Researcher: The target is the quinol monooxygenase YgiN from Streptomyces.

Target sequence: MNTAATPYALLVRFTLRQGAETDFDALVSHTVSLIQEHEPKTLAYVVHHTDVPAERVFYELYHCRDAFDVHEQQPYIREFLAERGPLLACAPEVTELIPAAAAWQHDTPYCGVPVSDQRADGAVRP

Starting minibinder sequence: LKKKFKLKEPIEDKDEFINKLIKFAKEYGVDMNKEEIEEIYKKATEGNDVKQMRDITVGWVVISHLVDEIKKRQ

Modelled complex:
């Protein structure tokens, strides 16, 4: 009997302190690379800029709630959660999402890297 | 100044956290009461319902606002 996992999704809006943009983006870039390397069940972790310079929006999609809990327990995530605080003007706005429909492409340049024919450990090939 | 505060775990007891912030400000010569700390907390969260109260990020945002206020009053 196959039991489908219930995906867990978040939309997080950040308002950065004035002048914190470069530091925040560098911290995020580092964190995203580690997510890519270690978290095959973090299905999407997409960082967006908007037309507001001090705003960032993350879309996060996890295979299930347990995958989110595992993500939160990673040492580099614990570090990220602490280090980002001083860079923010206010607490992030978190919206829990209920995935209702989706379309995914195998060979998307969304994160700048084609992911066709992925290996079991989540390695990405150009 | 922020580096002297120790917050390693998410906030599970808001009143305990507020008391730690009062003590921290007093170490730097600033007497703040609970109502003043709660106002800093409100500004740091923009009055939003903070469903991530256990999120360590929120704690550090509040600490950052407290540090701003300490520097302003010194």
């Amino acid at each position: 009997m196959n039991t489908a996992a219930t995906p867990y999704a978040l939309l997080v809006r950040f308002t950065l302190r004035q002048g914190a943009e470069t530091d925040f983006d560098a911290l995020v870039s580092h964190t995203v690379s580690l997510i890519q390397e270690h978290e095959p069940k973090t299905l999407a972790y997409v960082v967006h800029h908007t037309d507001v310079p001090a705003e960032r929006v993350f879309y996060e999609l996890y295979h299930c709630r347990d995958a989110f809990d595992v993500h939160e327990q990673q040492p580099y995530i614990r570090e990220f959660l602490a280090e980002r605080g001083p860079l923010l003007a206010c607490a992030p706005e978190v919206t829990e999402l209920i995935p209702a429909a989706a379309a995914w492409q195998h060979d998307t340049p969304y994160c700048g890297v084609p992911v066709s024919d992925q290996r079991a450990d989540g390695a990405v090939r150009p | 100044l922020k580096k002297k505060f120790k917050l390693k775990e998410p906030i599970e007891d808001k009143d305990e956290f507020i008391n730690k912030l009062i003590k921290f400000a007093k170490e730097y010569g600033v007497d703040m009461n609970k109502e003043e700390i709660e106002e800093i907390y409100k500004k740091a969260t923009e009055g939003n319902d903070v469903k991530q109260m256990r999120d360590i990020t929120v704690g550090w945002v509040v600490i950052s606002h407290l540090v701003d206020e300490i520097k302003k009053r010194q």

Modeller: All structures and outcomes discussed here are computed predictions, with no measurements behind them.

Researcher: The first variant changes the binder's Val50 to Tyr and Ile56 to Leu. What happens?

Modeller: Val50, in a loop, has no lasting contact with the target, while Ile56 in helix 3 rests against the target's Leu81 and Ala82. The variant outperforms the start in silico and becomes the reference, on which further substitutions are made. Leu56 keeps the same partners. Tyr50 reaches the target's Val94 and Glu96, hydrogen bonding to the latter, though binder Asp55 loses a salt bridge to target Arg84. The tyrosine's reach may help, but neither substitution is assessed alone.

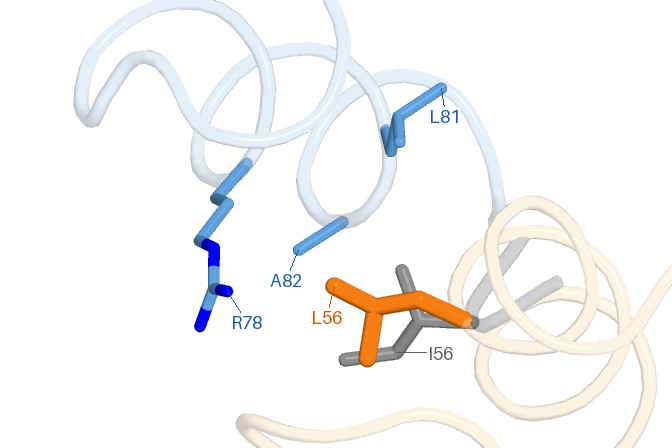
Ile56 to Leu, with the old side chain gray, the new one orange, and the target's Arg78, Leu81 and Ala82 blue. In every panel, a dashed line is a polar contact in that particular model; the discussion ignores those that don't recur across predictions.

Researcher: What about Arg54 to Lys with Val61 to Leu?

Modeller: Loop residue Arg54 forms salt bridges with the target's Glu60 and Glu72, close to the like charge of its Arg84. Val61 in helix 3 lies against target Gly85, Leu88 and Cys90. The modelled interface deteriorates sharply. Lys54 holds neither bridge, and although Leu61 keeps its neighbours, the binder shifts, losing Tyr50's contacts with target Val94 and Glu96 and a backbone hydrogen bond from Ala44 to target Ala91. The larger leucine may push the helix out of place.

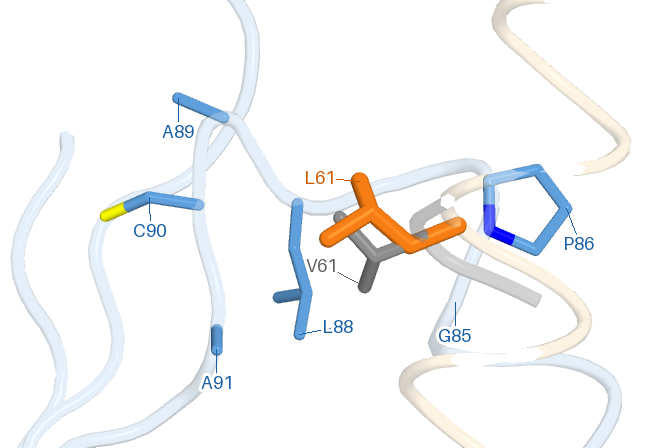
Val61 to Leu beside the target's Gly85, Leu88 and Cys90.

Researcher: And Arg54 to Pro with Thr57 to Ser?

Modeller: Arg54 has those same salt bridges. Thr57 in helix 3 hydrogen bonds to the target's Leu81 backbone and Arg84, and fits against its Arg84 and Pro92. The pair is predicted to destabilize the complex severely. No reliable binding arrangement emerges, so new contacts cannot be described. Serine keeps the hydroxyl but lacks threonine's methyl group, while proline removes a charge and restricts the backbone. Either could matter.

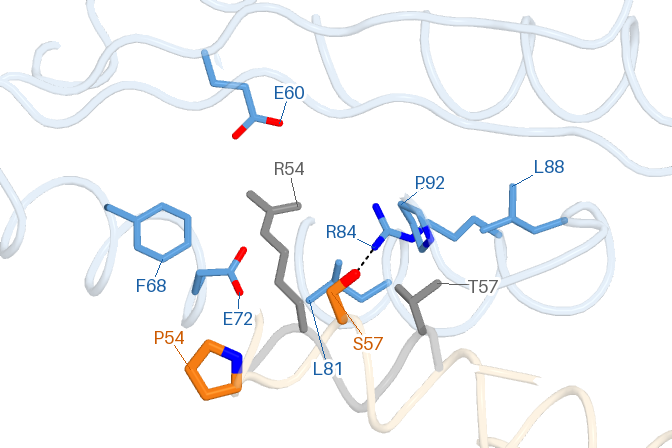
Thr57 to Ser and Arg54 to Pro, with target residues including Glu60, Glu72, Leu81 and Arg84.

Researcher: How does Ile22 to Val fare alongside Thr57 to Phe?

Modeller: Ile22 in helix 1 makes no regular target contact, whereas Thr57 has the hydrogen bonds just described. This variant is expected to be a much weaker binder, and its placement on the target is uncertain. Phenylalanine has no hydroxyl for those bonds, and its ring is probably too large for the space.

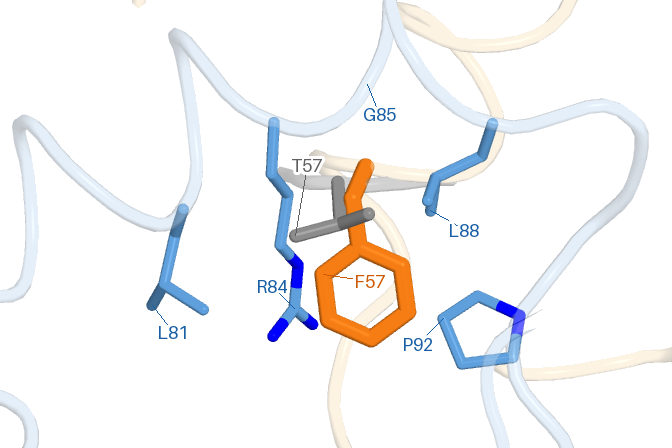
Thr57 to Phe among the target's Leu81, Arg84 and Pro92.

Researcher: What follows from Glu46 to Asn and Met53 to Pro?

Modeller: Both are loop positions, with Glu46 touching target Cys90 and Met53 touching target Glu72. The predicted effect is positive, and both substitutions enter the reference. Asn46 still meets Cys90, Pro53 has no persistent partner, and Tyr50 gives up its packing on target Val94 and its bond to Glu96. These contacts do not explain the gain, though proline might stiffen the loop in a useful shape.

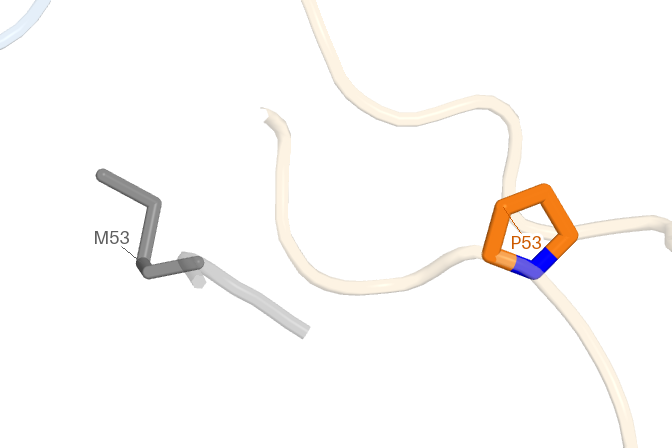
Met53 to Pro, with the old binder laid onto the new pose and no target residue near enough to draw.

Researcher: Suppose the substitutions are Thr45 to Trp and Thr57 to Ser.

Modeller: Thr45 in helix 2 only grazes target Ala91, while Thr57 still engages target Leu81, Arg84 and Pro92. In silico, the variant underperforms by a wide margin and finds no dependable position on the target. Serine at 57 now accompanies this result with two different partners, suggesting that the methyl group matters, although the bulky tryptophan could also interfere.

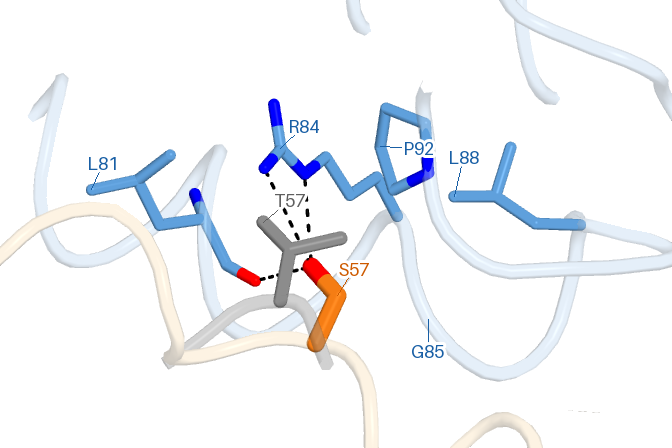
Thr57 to Ser near the target's Leu81, Arg84 and Pro92.

Researcher: What does Tyr28 to Asn do alone?

Modeller: Tyr28 sits in helix 1 without a steady partner on the target. The substitution is predicted to stabilize the complex, so the reference now includes it. Asn28 also makes no lasting contact, and binder Lys2 stops resting against target Pro86. The benefit may come through the binder's own fold, since the contacts offer no explanation.

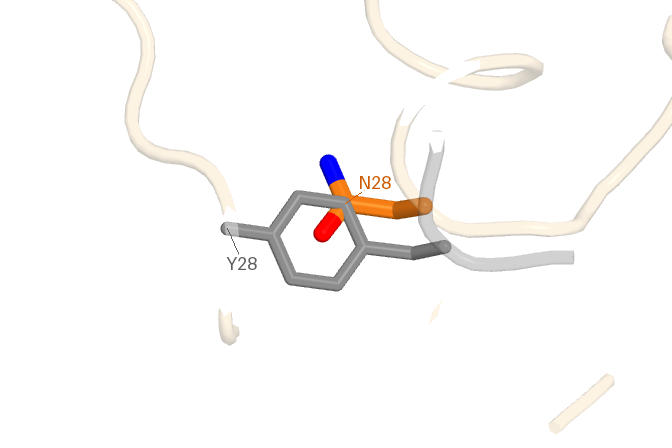
Tyr28 to Asn, with no target residue close enough to show.

Researcher: How about Glu9 to Gln together with Thr57 to Phe?

Modeller: Glu9, in a loop, forms a salt bridge with target Arg78, and Thr57 bonds to target Leu81 and Arg84. The predicted effect is strongly negative, leaving no trustworthy arrangement to inspect. Glutamine removes the bridge's negative charge, but the earlier result with phenylalanine at 57 makes that ring the likelier cause.

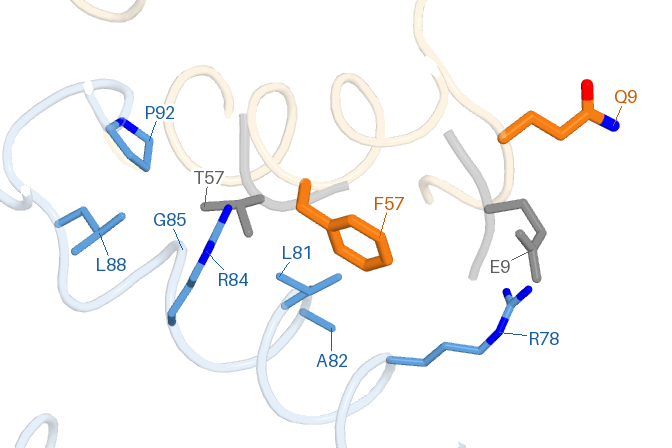
Thr57 to Phe and Glu9 to Gln, with the target's Arg78, Leu81, Arg84 and Pro92.

Researcher: And Ala44 to Leu with Arg54 to Trp?

Modeller: Ala44 in helix 2 makes its backbone hydrogen bond to target Ala91. Arg54 has no consistent target contact in the current reference. The variant is expected to be a weaker binder. Leu44 preserves the bond, Trp54 finds no partner, and binder His65 even gains contacts with target Arg17 and Ala89. The contacts leave this decline unexplained.

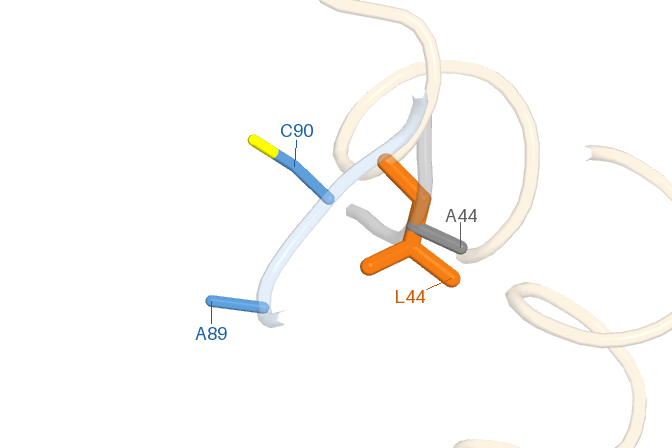
Ala44 to Leu next to the target's Ala89 and Cys90.

Researcher: What is the effect of Trp60 to Asn?

Modeller: Trp60 in helix 3 leans on target Ala82. With this single substitution, the modelled interface deteriorates. Asn60 hydrogen bonds to the Ala82 backbone, and binder Lys6 gains a salt bridge to target Glu83. Those polar contacts apparently do not make up for the broad surface of the indole ring.

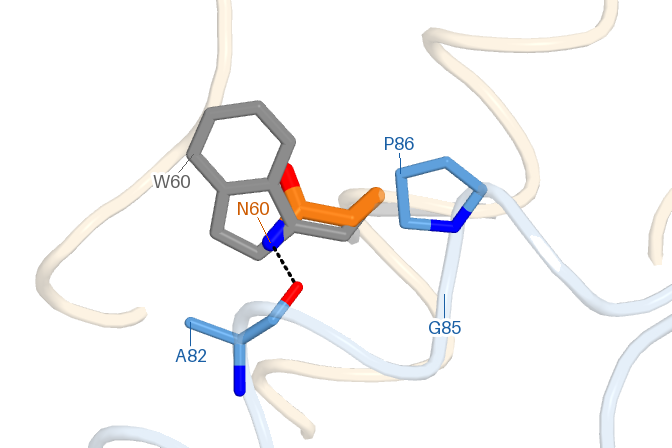
Trp60 to Asn beside the target's Ala82, Gly85 and Pro86.

Researcher: Consider Asn46 to Met and Leu56 to Tyr.

Modeller: Asn46 touches target Cys90, and Leu56 sits against target Leu81 and Ala82. Together the substitutions are predicted to destabilize the complex greatly. Both new residues keep the same partners, so the cause is unclear. Tyrosine's larger, polar-tipped ring may fit that small nonpolar patch less well.

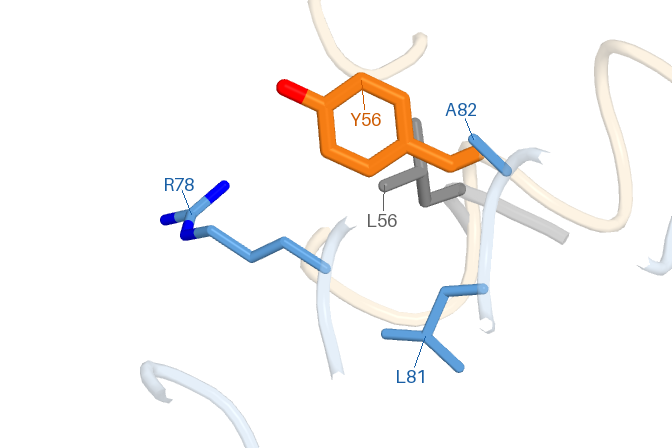
Leu56 to Tyr with the target's Arg78, Leu81 and Ala82.

Researcher: What happens with Val58 to Tyr and Trp60 to Gly?

Modeller: Both lie in helix 3, Val58 against target Ala91 and Trp60 against target Ala82. The variant underperforms heavily in silico. Tyr58 still meets Ala91, but Gly60 only brushes target Gly85 and Pro86, and the binder moves. Glycine removes the ring and tends to loosen helices, which could account for the loss, though Tyr58 may contribute.

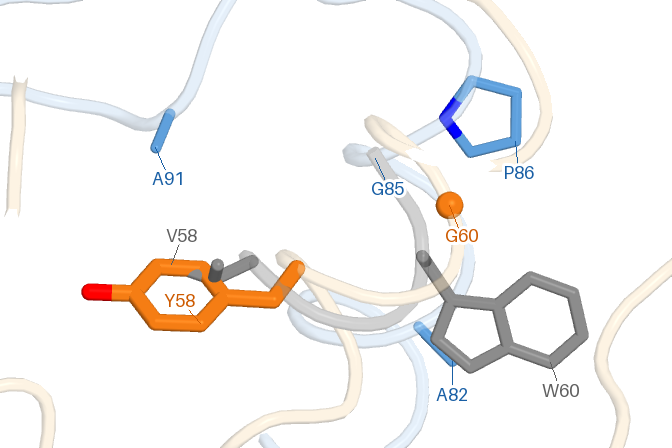
Trp60 to Gly and Val58 to Tyr near the target's Ala82, Gly85, Pro86 and Ala91.

Researcher: And Leu56 to Met paired with Asp68 to Tyr?

Modeller: Leu56 covers target Leu81 and Ala82, and Asp68, further along helix 3, forms a salt bridge with target Arg17. A much weaker binder is expected. Met56 retains its neighbours, but Tyr68 has no stable contact, and binder Ser64 also loses its hydrogen bond to Arg17. Releasing that arginine is a plausible cause.

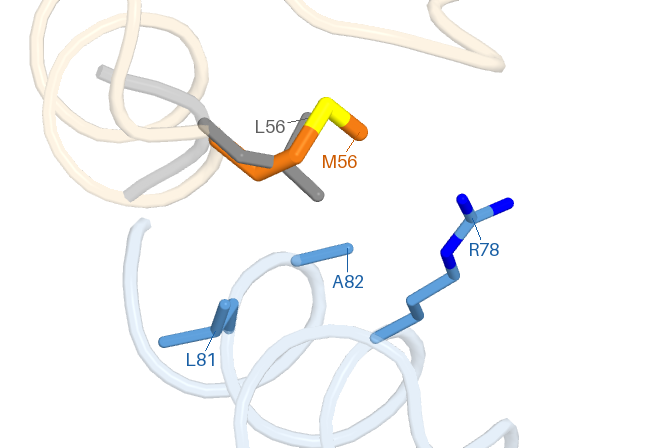
Leu56 to Met alongside the target's Arg78, Leu81 and Ala82.

Researcher: How do Arg54 to Lys and Ser64 to Asn compare with the reference?

Modeller: Arg54 has no regular partner, while Ser64 in helix 3 hydrogen bonds to target Arg17 and touches target Pro86. The modelled interface deteriorates markedly. Lys54 stays unengaged. Asn64 lies against Arg17 and Pro86 and bonds to the target backbone at Gly85, Pro86 and Leu88. Elsewhere, binder Glu9, Leu56 and Trp60 lose their respective contacts with target Arg78, Leu81 and Ala82. Accommodating asparagine may come at the expense of the wider fit.

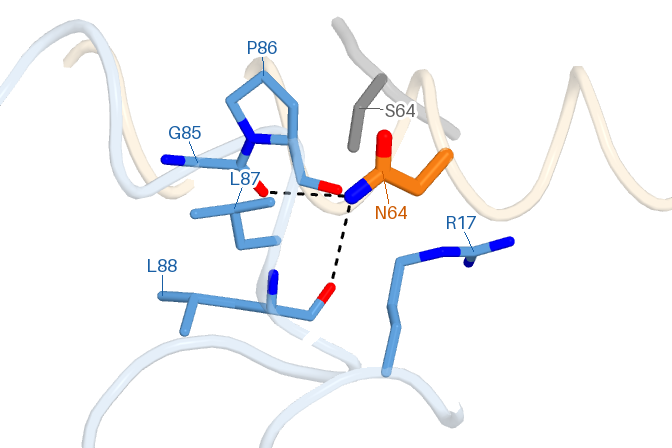
Ser64 to Asn among the target's Arg17, Gly85, Pro86 and Leu88.

Researcher: What about Glu9 to Asp by itself?

Modeller: Glu9 pairs with target Arg78. The predicted effect is roughly neutral, and the reference keeps glutamate. Asp9 makes the same salt bridge, suggesting that either side-chain length can deliver the charge.

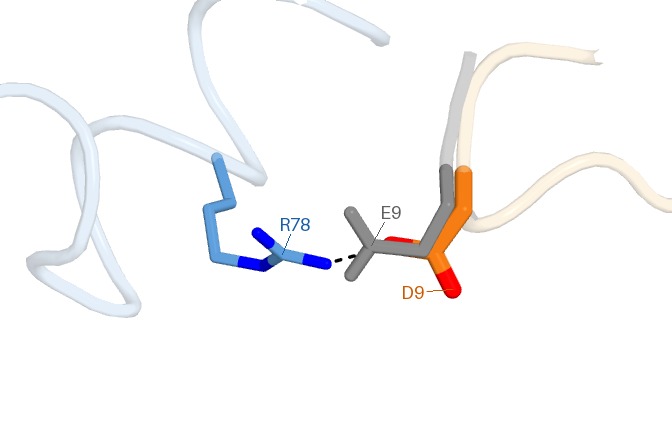
Glu9 to Asp beside the target's Arg78.

Researcher: And Glu9 to Tyr with Ser64 to Trp?

Modeller: Glu9 has that salt bridge, and Ser64 contacts target Arg17 and Pro86. This variant underperforms substantially in silico. Tyr9 rests against Arg78 without pairing charges, and Trp64 scarcely reaches Arg17 and Pro86. Binder Arg54 regains its bridges to target Glu60 and Glu72, but Leu56 leaves target Leu81. Losing polar bonds to both target arginines probably outweighs the gain.

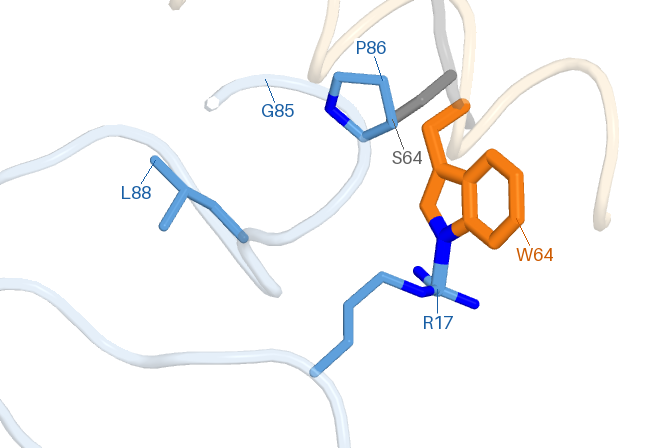
Ser64 to Trp with the target's Arg17, Gly85, Pro86 and Leu88.

Researcher: What comes of Thr57 to Phe and Ser64 to Asp?

Modeller: Thr57 bonds to target Leu81 and Arg84, and Ser64 to target Arg17. The predicted effect is large and negative, and the binder cannot be placed with confidence. Aspartate could in principle pair with Arg17, so suspicion again falls on phenylalanine at 57, although it is never assessed alone.

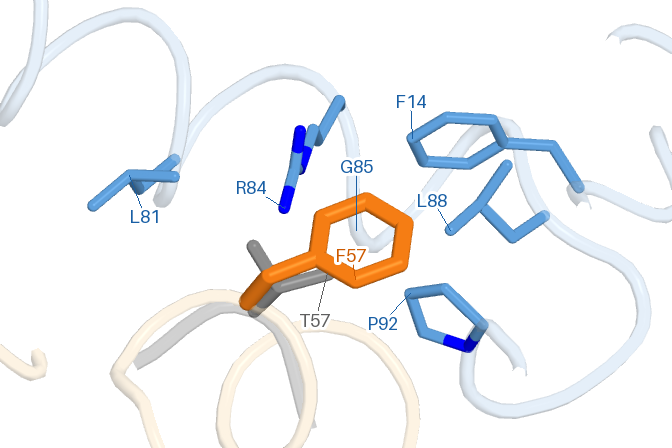
Thr57 to Phe, with the variant laid onto the earlier design's pose, near the target's Phe14, Leu81, Arg84 and Pro92.

Researcher: Which design ranks highest overall?

Modeller: It is the reference carrying Tyr28 to Asn, Glu46 to Asn, Val50 to Tyr, Met53 to Pro and Ile56 to Leu. It is expected to be a much stronger binder than the start, and its interface is predicted with confidence.

Its sequence: LKKKFKLKEPIEDKDEFINKLIKFAKENGVDMNKEEIEEIYKKATNGNDYKQPRDLTVGWVVISHLVDEIKKRQ

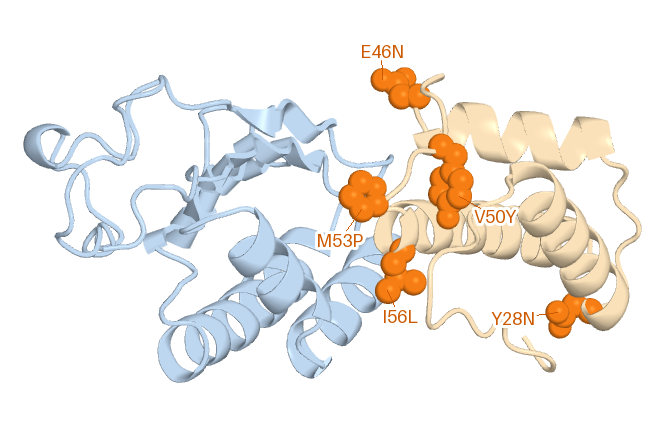
The whole final complex, with the target pale blue, the binder pale orange, and side chains that differ from the start as orange spheres.

Researcher: What does this target want from a binder?

Modeller: The predictions favor a helix laid along the target from Leu81 to Pro92, with threonine at binder position 57 supplying both hydrogen bonds and compact packing. Every variant with serine or phenylalanine there fares far worse, though each carries a second substitution. Around it, they favor nonpolar side chains: Leu56 on target Leu81 and Ala82, Val58 on target Ala91, Val61 on target Gly85, Leu88 and Cys90, and Trp60 on target Ala82, where asparagine is a poorer substitute.

Polar contacts complete the modelled interface. Either Glu or Asp at binder position 9 suits target Arg78, while a small Ser64 and an acidic Asp68 hold target Arg17. Binder Ala44 and His65 bond to the target backbone at Ala91 and Ala89, and Asn46 touches target Cys90. Asn28 is favored without any lasting contact.

The predictions argue against removing those acidic charges or the Trp60 ring and, on the less direct evidence of paired substitutions, against added bulk at 56, 57, 61 or 64. They favor preserving the close fit of helix 3 over adding contacts that disturb it.